Side-chain swaps in a minibinder against a DUF234 domain-containing protein

The surface covered by this binder was a largely helical face of a DUF234 domain-containing protein from Bacteroidales. It was rich in aromatic and aliphatic side chains, with several acidic residues among them. The binder was a helical miniprotein of 91 residues. None of the designs was made or assayed; structures and binding outcomes alike are computed predictions.

Target sequence: METVYEVIKKQRPIFAKEGTQTVRYEVTDNFLRFWFRYIERNRSLIEIGNFEGLSKIMLDDYPTYSGKTLELYFKQKMQESFSYRAIGSWWEPKGNQNEIDIVGVYLDDKSAVAVEVKQQKKNFKPQLFEEKVKILKTKELNKHTVESLCWDLADM

Starting binder: MSLAERRRERRRRQQKLAARVLKEVLRAAVASGTITEPFVRFFKLAIRGVLSSMIETGNPVAEEIYRRSPTALNTPAKQEAILDEILAALA

The predicted pose of the binder on its target:
């Protein structure tokens, strides 16, 4: 039986030096995230065939679940374009508000994107995000042109 | 059987069950009229997750199905068709 502890991976911010103490542990496999969240937790519903009930559970829960799944999807899509020299997430130590879901540095090492991933773009707050991007630029990308973007389910 | 082979067999069983569940849940949501565009996109994410897992475990047709999936998963009818292909590939 595979457990969550067998599939947790250590994650570091995109520009972190090896050995940094700023790490997070998370499941990064989108299939296993789905499996543990909806299949394993609901085996009894599945056994009795109550798929209408499971549909309602998923309908109520997917907005909470989908954010990380969508982030991983866009990272994979960016990787498959072969347009970037670096792709990852960025966050500052001590868990403050300065986190950016996706940062990509283009092959020319002069352009980058910073992306906030939302369930719906109407919830995007561009002024708050630009403040985070300014901090990113100052600390990591001071010689780069950084484009700020928001991606949601429609951008898949 | 090696540990790696046991892990691949476990993952194949998980992929198969997940695809069956997704098909049944999708059918239930359509039948009850509760399917919405955001919920359809959630299914797209979940189905692409199954395909990615199948590629990782070496399924011979999964990559071709995956390459079609940016557009071939945009409606419930197309999603069910892809889930049928997935289940056939896992049979």
């Amino acid at each position: 039986m595979e457990t969550v502890y067998e599939v947790i991976k250590k994650q570091r911010p995109i520009f972190a030096k090896e050995g940094t103490q700023t790490v997070r542990y998370e499941v990064t496999d989108n299939f296993l995230r789905f499996w543990f969240r909806y299949i394993e937790r609901n085996r009894s519903l599945i056994e009795i065939g109550n798929f209408e009930g499971l549909s309602k559970i998923m309908l109520d829960d997917y907005p909470t679940y989908s954010g990380k799944t969508l982030e991983l999807y866009f990272k994979q899509k960016m990787q498959e374009s072969f347009s970037y020299r670096a792709i990852g997430s960025w966050w500052e130590p001590k868990g403050n508000q300065n986190e950016i879901d996706i940062v990509g540095v283009y092959l020319d090492d002069k352009s980058a994107v910073a992306v906030e991933v939302k369930q719906q773009k109407k919830n995007f707050k561009p002024q708050l995000f630009e403040e985070k991007v300014k901090i990113l630029k100052t600390k990591e990308l001071n010689k780069h042109t950084v484009e700020s973007l928001c991606w949601d389910l429609a951008d898949m | 059987m090696s540990l790696a082979e046991r892990r691949r067999e476990r993952r194949r069983r998980q992929q198969k069950l997940a695809a069956r569940v997704l098909k049944e849940v999708l059918r239930a949501a359509v039948a009850s009229g509760t399917i919405t565009e955001p919920f359809v996109r959630f299914f797209k994410l979940a189905i692409r997750g199954v395909l990615s897992s199948m590629i990782e475990t070496g399924n011979p047709v999964a990559e071709e199905i995956y390459r079609r999936s940016p557009t071939a998963l945009n409606t419930p009818a197309k999603q069910e068709a892809i889930l049928d292909e997935i289940l056939a590939a896992l049979a």

In the starting model, binder helix 1 ran from R10 and R11, both paired with target E2, past target F31 and W35, to V25, which lay against target F51, L54, S55 and M58. Helix 2 came back from target Y62, across F34 and Y73, to F31. Each step below applied one or two swaps to the incumbent, meaning the best design so far, and swaps were carried forward only when the variant outranked it.

Step 1, K44E/A46K, came out level with the incumbent in the prediction. Both sites lay in helix 2. Binder residue 44 stayed against target M156 despite its reversed charge, while the new K46 kept target F34 and also reached Y65. Binder F43 picked up target M58, but binder F42 lost target F34. Lysine can lay its hydrocarbon stem along aromatic rings, which may explain why it was tolerated.

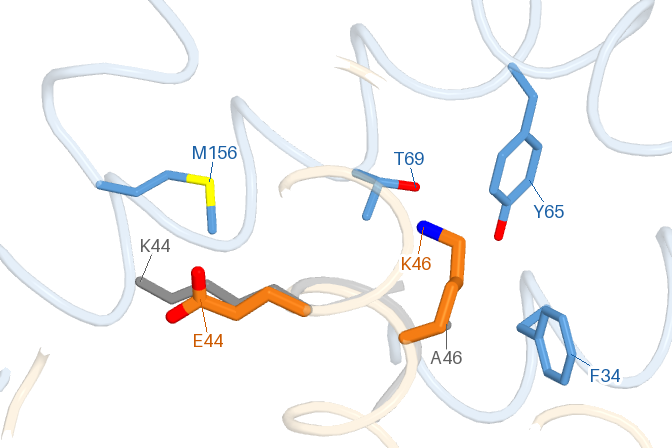
A46K and K44E are shown with target F34, Y65, T69 and M156, with old side chains in gray, new ones in orange and target residues in blue. Throughout, dashed lines are the polar contacts of just the one model drawn; only those that persist from model to model count as bonds in the text.

Step 2, A18G/G49A, brought neither a predicted gain nor a loss. In helix 1, removing the methyl group of A18 gave up contact with target F31 and left a glycine that only grazed F34, W35 and I39. In helix 2, adding a methyl at position 49 made contact with target N30 and F31. The effects may have cancelled, or both may have been small.

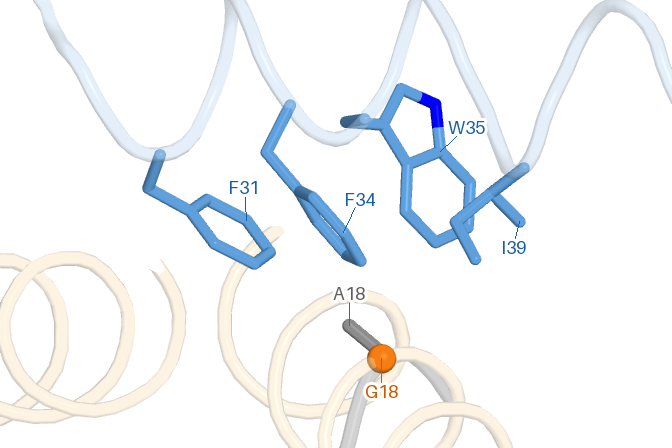
A18G is shown with target F31, F34, W35 and I39.

Step 3, V25N/E56H, tied with the incumbent. Asparagine, close to valine in size, kept helix 1 against target L54, S55 and M58 and added hydrogen bonding to S55, although it lost F51. In helix 2, histidine removed a negative charge from beside target D29 but found no stable partner. Easing that apparent repulsion and adding hydrogen bonds did not together amount to a predicted gain.

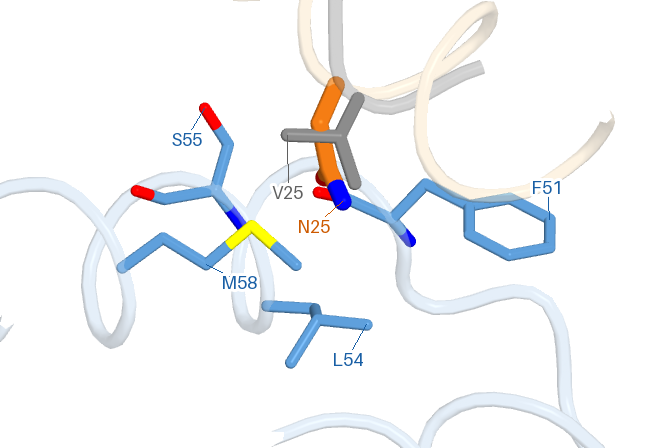
V25N is shown with target F51, L54, S55 and M58.

Step 4, P38E, left the prediction essentially unchanged. The proline, near the start of helix 2, had rested on target Y62, and glutamate kept that contact while adding a hydrogen bond to the same tyrosine. Such a bond competes with water, so its net worth may have been small.

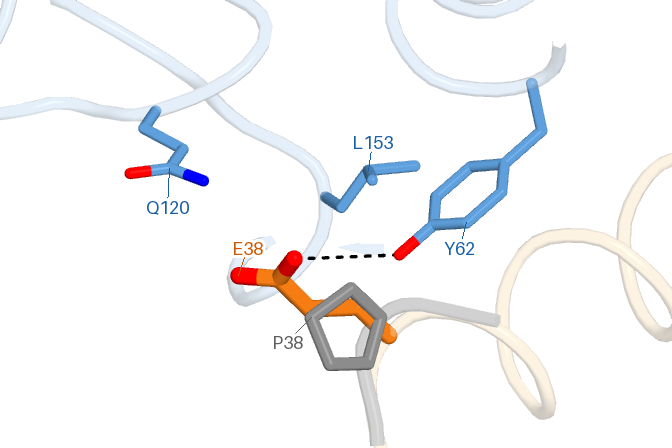
P38E is shown with target Y62, Q120 and L153.

Step 5, R7F/R10L, also came out even. Early in helix 1, R7 had only brushed target E2 and E6, whereas phenylalanine settled on target Y5. Leucine at position 10 made no lasting contact, and the salt bridges from binder R10 and R11 to target E2 both disappeared. Either the aromatic contact compensated, or those ion pairs contributed little.

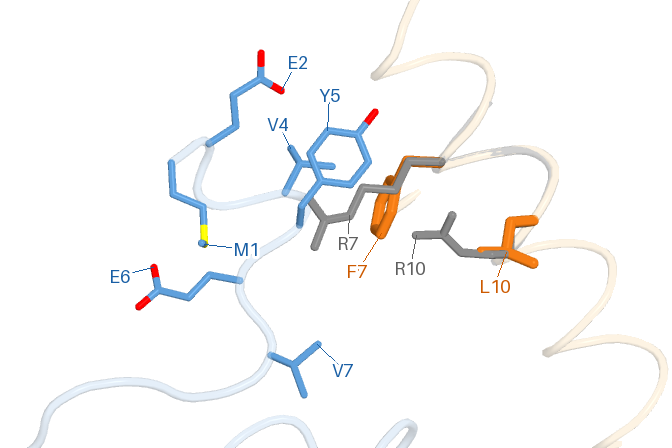
R7F and R10L are shown with target residues including E2, Y5 and E6.

Step 6, E24D, made no appreciable difference to the prediction. This helix 1 residue lay against target F51 before and after losing a methylene group, suggesting that its exact reach mattered little. The starting design remained the incumbent.

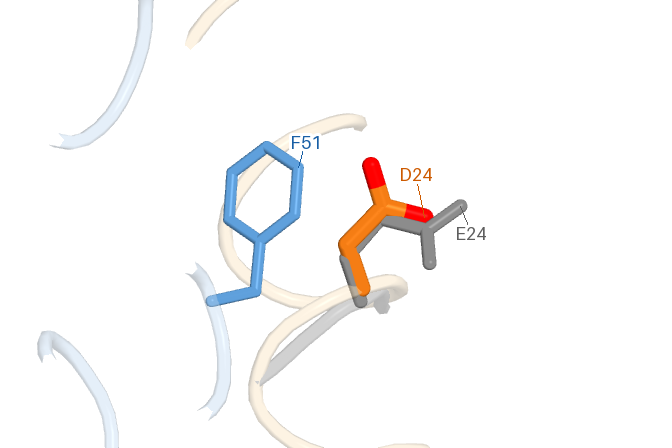
E24D is shown beside target F51.

Step 7, S52R, came out ahead in the prediction and became the incumbent. The serine in helix 2 had lacked a steady partner, but the much longer arginine reached target Q76. Binder Y66, in helix 3, also came to rest on target E80. Because this swap stood alone, the gain belonged to it, and the likely reason was that it widened the interface toward a polar, acidic patch suited to arginine.

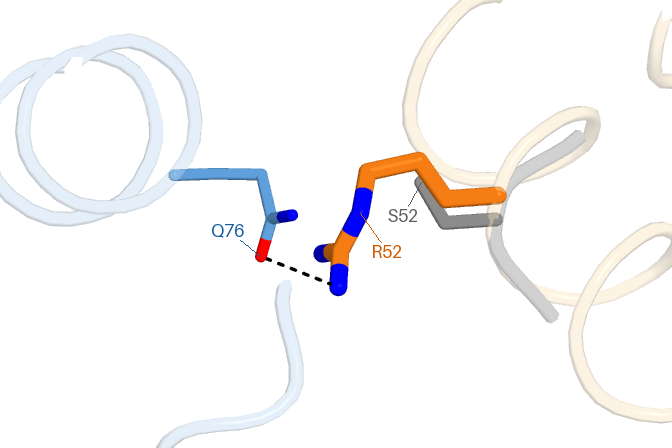
S52R is shown beside target Q76.

Step 8, V50I, ranked level with the new incumbent. Valine and isoleucine, both branched and nonpolar, each held this part of helix 2 against target F31. Binder Q14 gained a hydrogen bond to target E2, but the extra carbon itself found no new partner.

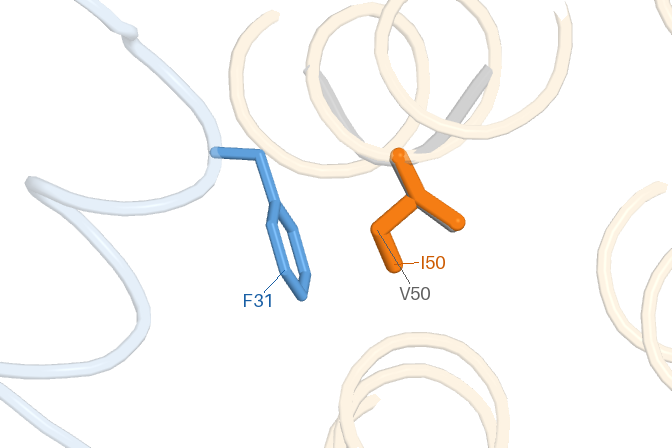
V50I is shown beside target F31.

Step 9, L17R/A18R, produced a large predicted loss. In helix 1, L17 had covered target W35 and I39, whereas arginine scarcely reached W35. The arginine replacing A18 lay against target F31 and W35. The binder shifted on the target, its R10 and R11 lost target E2, and R11 also left target F31. Two long, charged side chains were probably hard to accommodate over this nonpolar patch, although neither could be blamed separately.

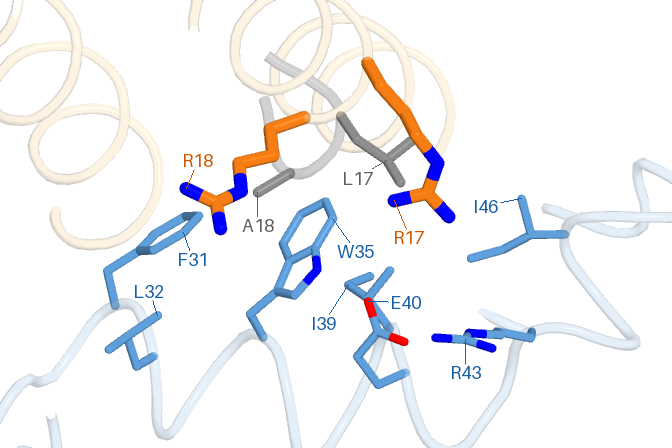
L17R and A18R are shown with target residues including F31, W35, I39 and R43.

Step 10, L17Y/R52N, finished on a par with the incumbent. Tyrosine kept the leucine's contacts with target W35 and I39 and extended to I46, as a broad ring can on a nonpolar surface. At binder position 52, asparagine replaced the arginine's packing against target Q76 with a hydrogen bond. Both sites stayed engaged, which may explain the tie, and the incumbent kept L17 and R52.

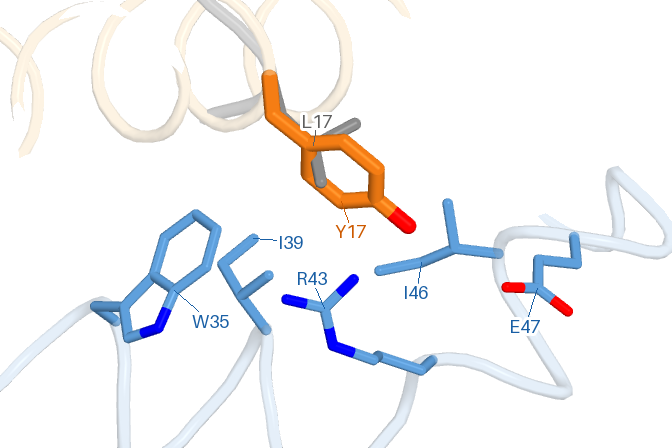
L17Y is shown with target W35, I39, R43, I46 and E47.

Step 11, P38N/F39D, gave a predicted gain, and both swaps joined S52R. Proline and phenylalanine had met target Y62 through packing alone. Now both new residues made backbone hydrogen bonds to Y62, and D39 added another through its side chain. Binder N38 also touched target L153, while D39 kept target L59 and gave up M58. Replacing proline frees a backbone NH, and the start of helix 2 plausibly became a better polar partner for the tyrosine. Yet P38E had also removed the proline without benefit, so the credit went to the pair.

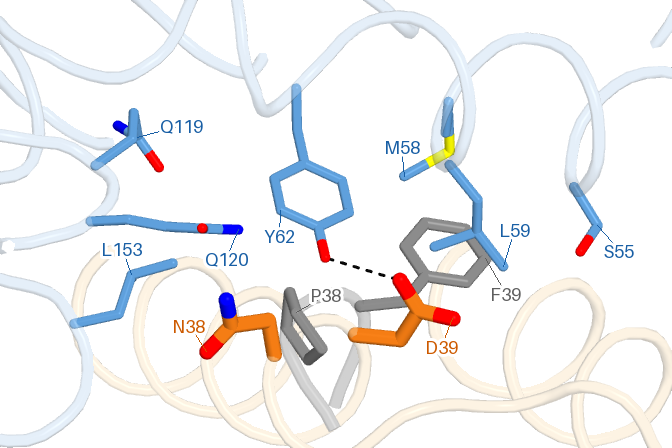
P38N and F39D are shown with target residues including M58, L59, Y62 and L153.

Step 12, A18G/A46L, came out ahead in the prediction, and both swaps were kept. Glycine again gave up target F31, while leucine put a larger nonpolar group against target F34, the alanine's former partner. Binder F42 moved off target F34 and M58 and gained S66, binder L45 gained target L70, and binder L17 lost target I39. A18G had brought no gain alongside G49A, which hinted at a role for leucine. However, the background had changed, and glycine may have made room for the larger residue, so neither swap was isolated.

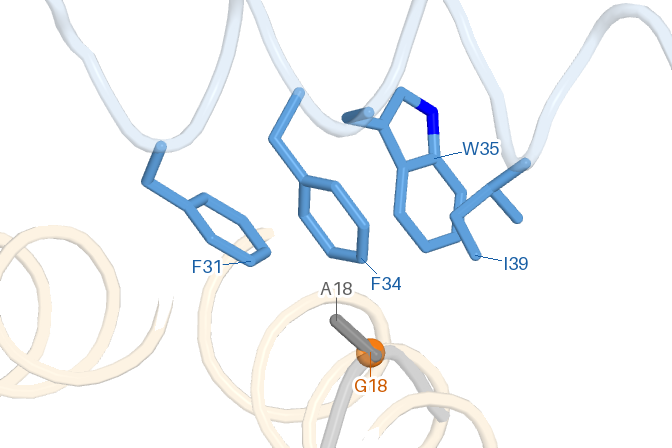
A18G is shown among target F31, F34, W35 and I39.

Step 13, L22P/L46R, fell far behind in the prediction. The two leucines, in helices 1 and 2, had both rested on target F34. The variant could not be placed reliably on the target, so there were no new contacts to interpret. Proline may have disrupted helix 1, and arginine may have suited the aromatic patch poorly. Since lysine at position 46 had been tolerated in step 1, positive charge alone was an unconvincing explanation.

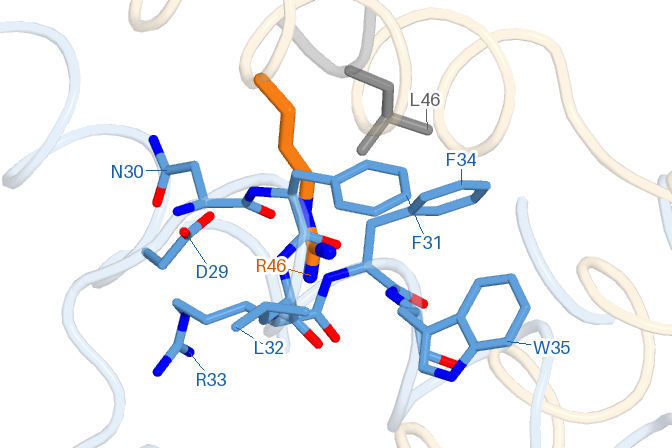
L46R is shown with target residues including F31, F34 and W35, with the variant overlaid on the earlier design's pose.

Step 14, D39E/F43Y, was neutral in the prediction. In helix 2, the longer glutamate still touched target L59 and Y62, but the hydrogen bonds from binder positions 38 and 39 to Y62 vanished. Tyrosine at position 43 met target L59 as phenylalanine had. New contacts from binder V25 to target F51 and S55, and from binder F42 to target L59, may have compensated. The tie cautioned against treating the Y62 hydrogen bonds as indispensable.

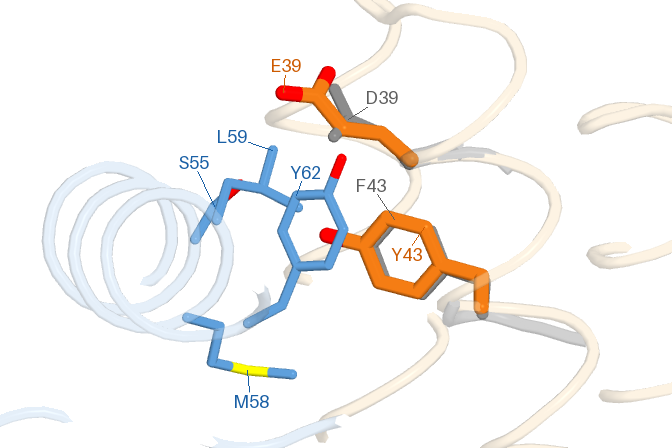
D39E and F43Y are shown with target S55, M58, L59 and Y62.

Step 15, E24F/F43V, drew level with the incumbent. Phenylalanine at binder position 24 lay on target F51, as glutamate had, while the shorter valine at position 43 lost target L59. A better aromatic pairing may have offset that loss, or both sites may have been undemanding.

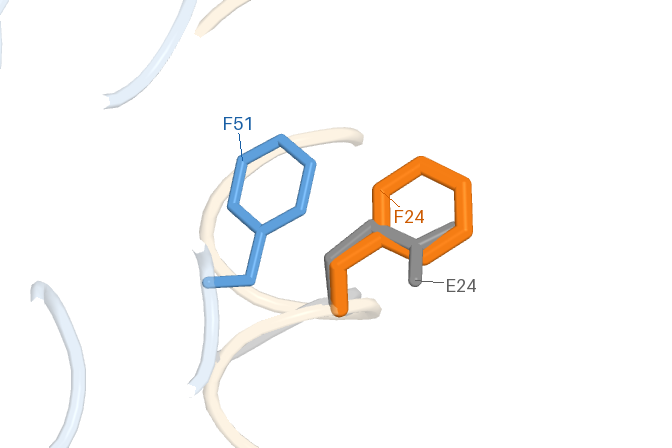
E24F is shown beside target F51.

Step 16, V25Y, resulted in a large predicted loss. Valine had fitted against target L54, S55 and M58. Tyrosine left L54, reached L59 and hydrogen-bonded to the backbone of M58. Meanwhile binder D39 lost target L59 and its backbone bond to target Y62, and binder R11 lost target F31. Because the compact, polar asparagine had been tolerated here in step 3, bulk was a likelier cause than polarity, with the ring apparently crowding the start of helix 2.

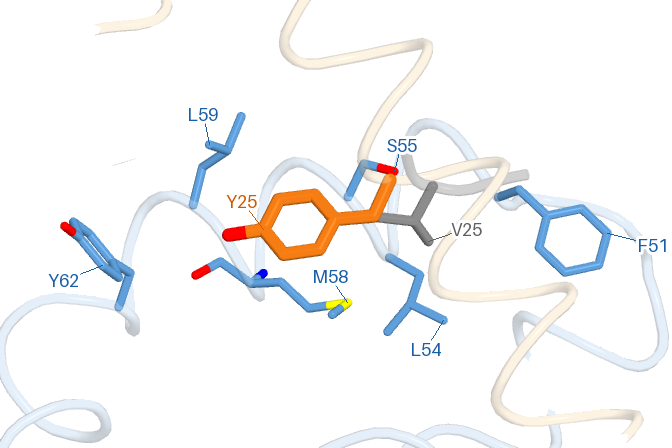
V25Y is shown with target residues including L54, M58, L59 and Y62.

Step 17, G49A/N74D, left the predicted standing unchanged. In helix 2, glycine had skimmed target N30 and F31, and alanine made firmer contact with N30. Binder position 74, in helix 3, had no stable target partner in either form. As in step 2, a pair containing G49A did not displace the incumbent.

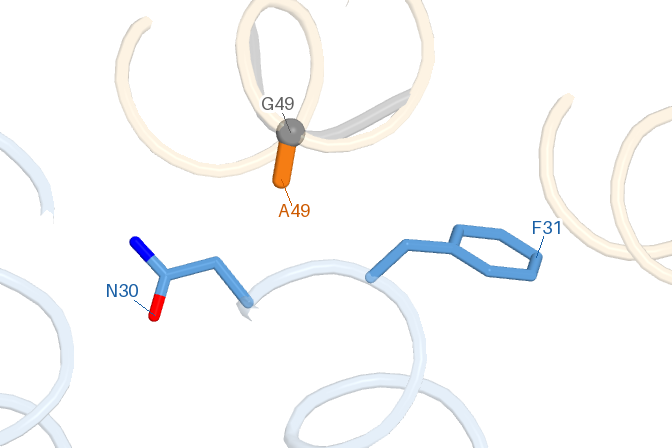
G49A is shown with target N30 and F31.

The best design overall was the incumbent from step 12, carrying A18G/P38N/F39D/A46L/S52R. It came out far ahead of the start in the prediction, and its interface was modelled with confidence. In that model, target E80 formed a salt bridge with binder R52 and a hydrogen bond with binder Y66.

Final binder: MSLAERRRERRRRQQKLGARVLKEVLRAAVASGTITENDVRFFKLLIRGVLRSMIETGNPVAEEIYRRSPTALNTPAKQEAILDEILAALA

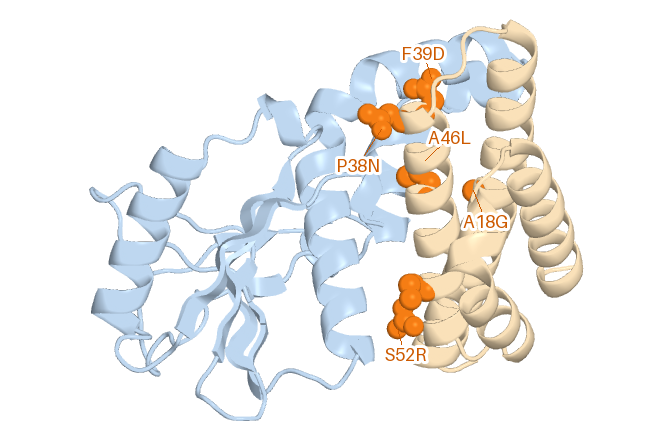
The whole final complex is shown with the target in pale blue, the binder in pale orange and the side chains changed from the start as orange spheres.

Taken together, the predictions favored a binder that covered the target's nonpolar face with well-fitted side chains. Binder L17 lay on target W35, binder V21 on target I39, I46 and F51, binder L22 and L46 on target F34, binder L45 on target T69, L70 and Y73, and binder V50 on target F31. Leucine at position 46 was favored in combination with glycine at 18. Around this core, the predictions favored polar reach: asparagine and aspartate together at binder positions 38 and 39 facing target Y62, and arginine at 52 extending to target Q76 and E80. Binder position 25 appeared to need a compact side chain, whereas 24, 43, 44 and 49 accepted the alternatives tried. The changes to avoid, by these predictions, were a bulky ring at 25, paired arginines at 17 and 18, and proline at 22 combined with arginine at 46.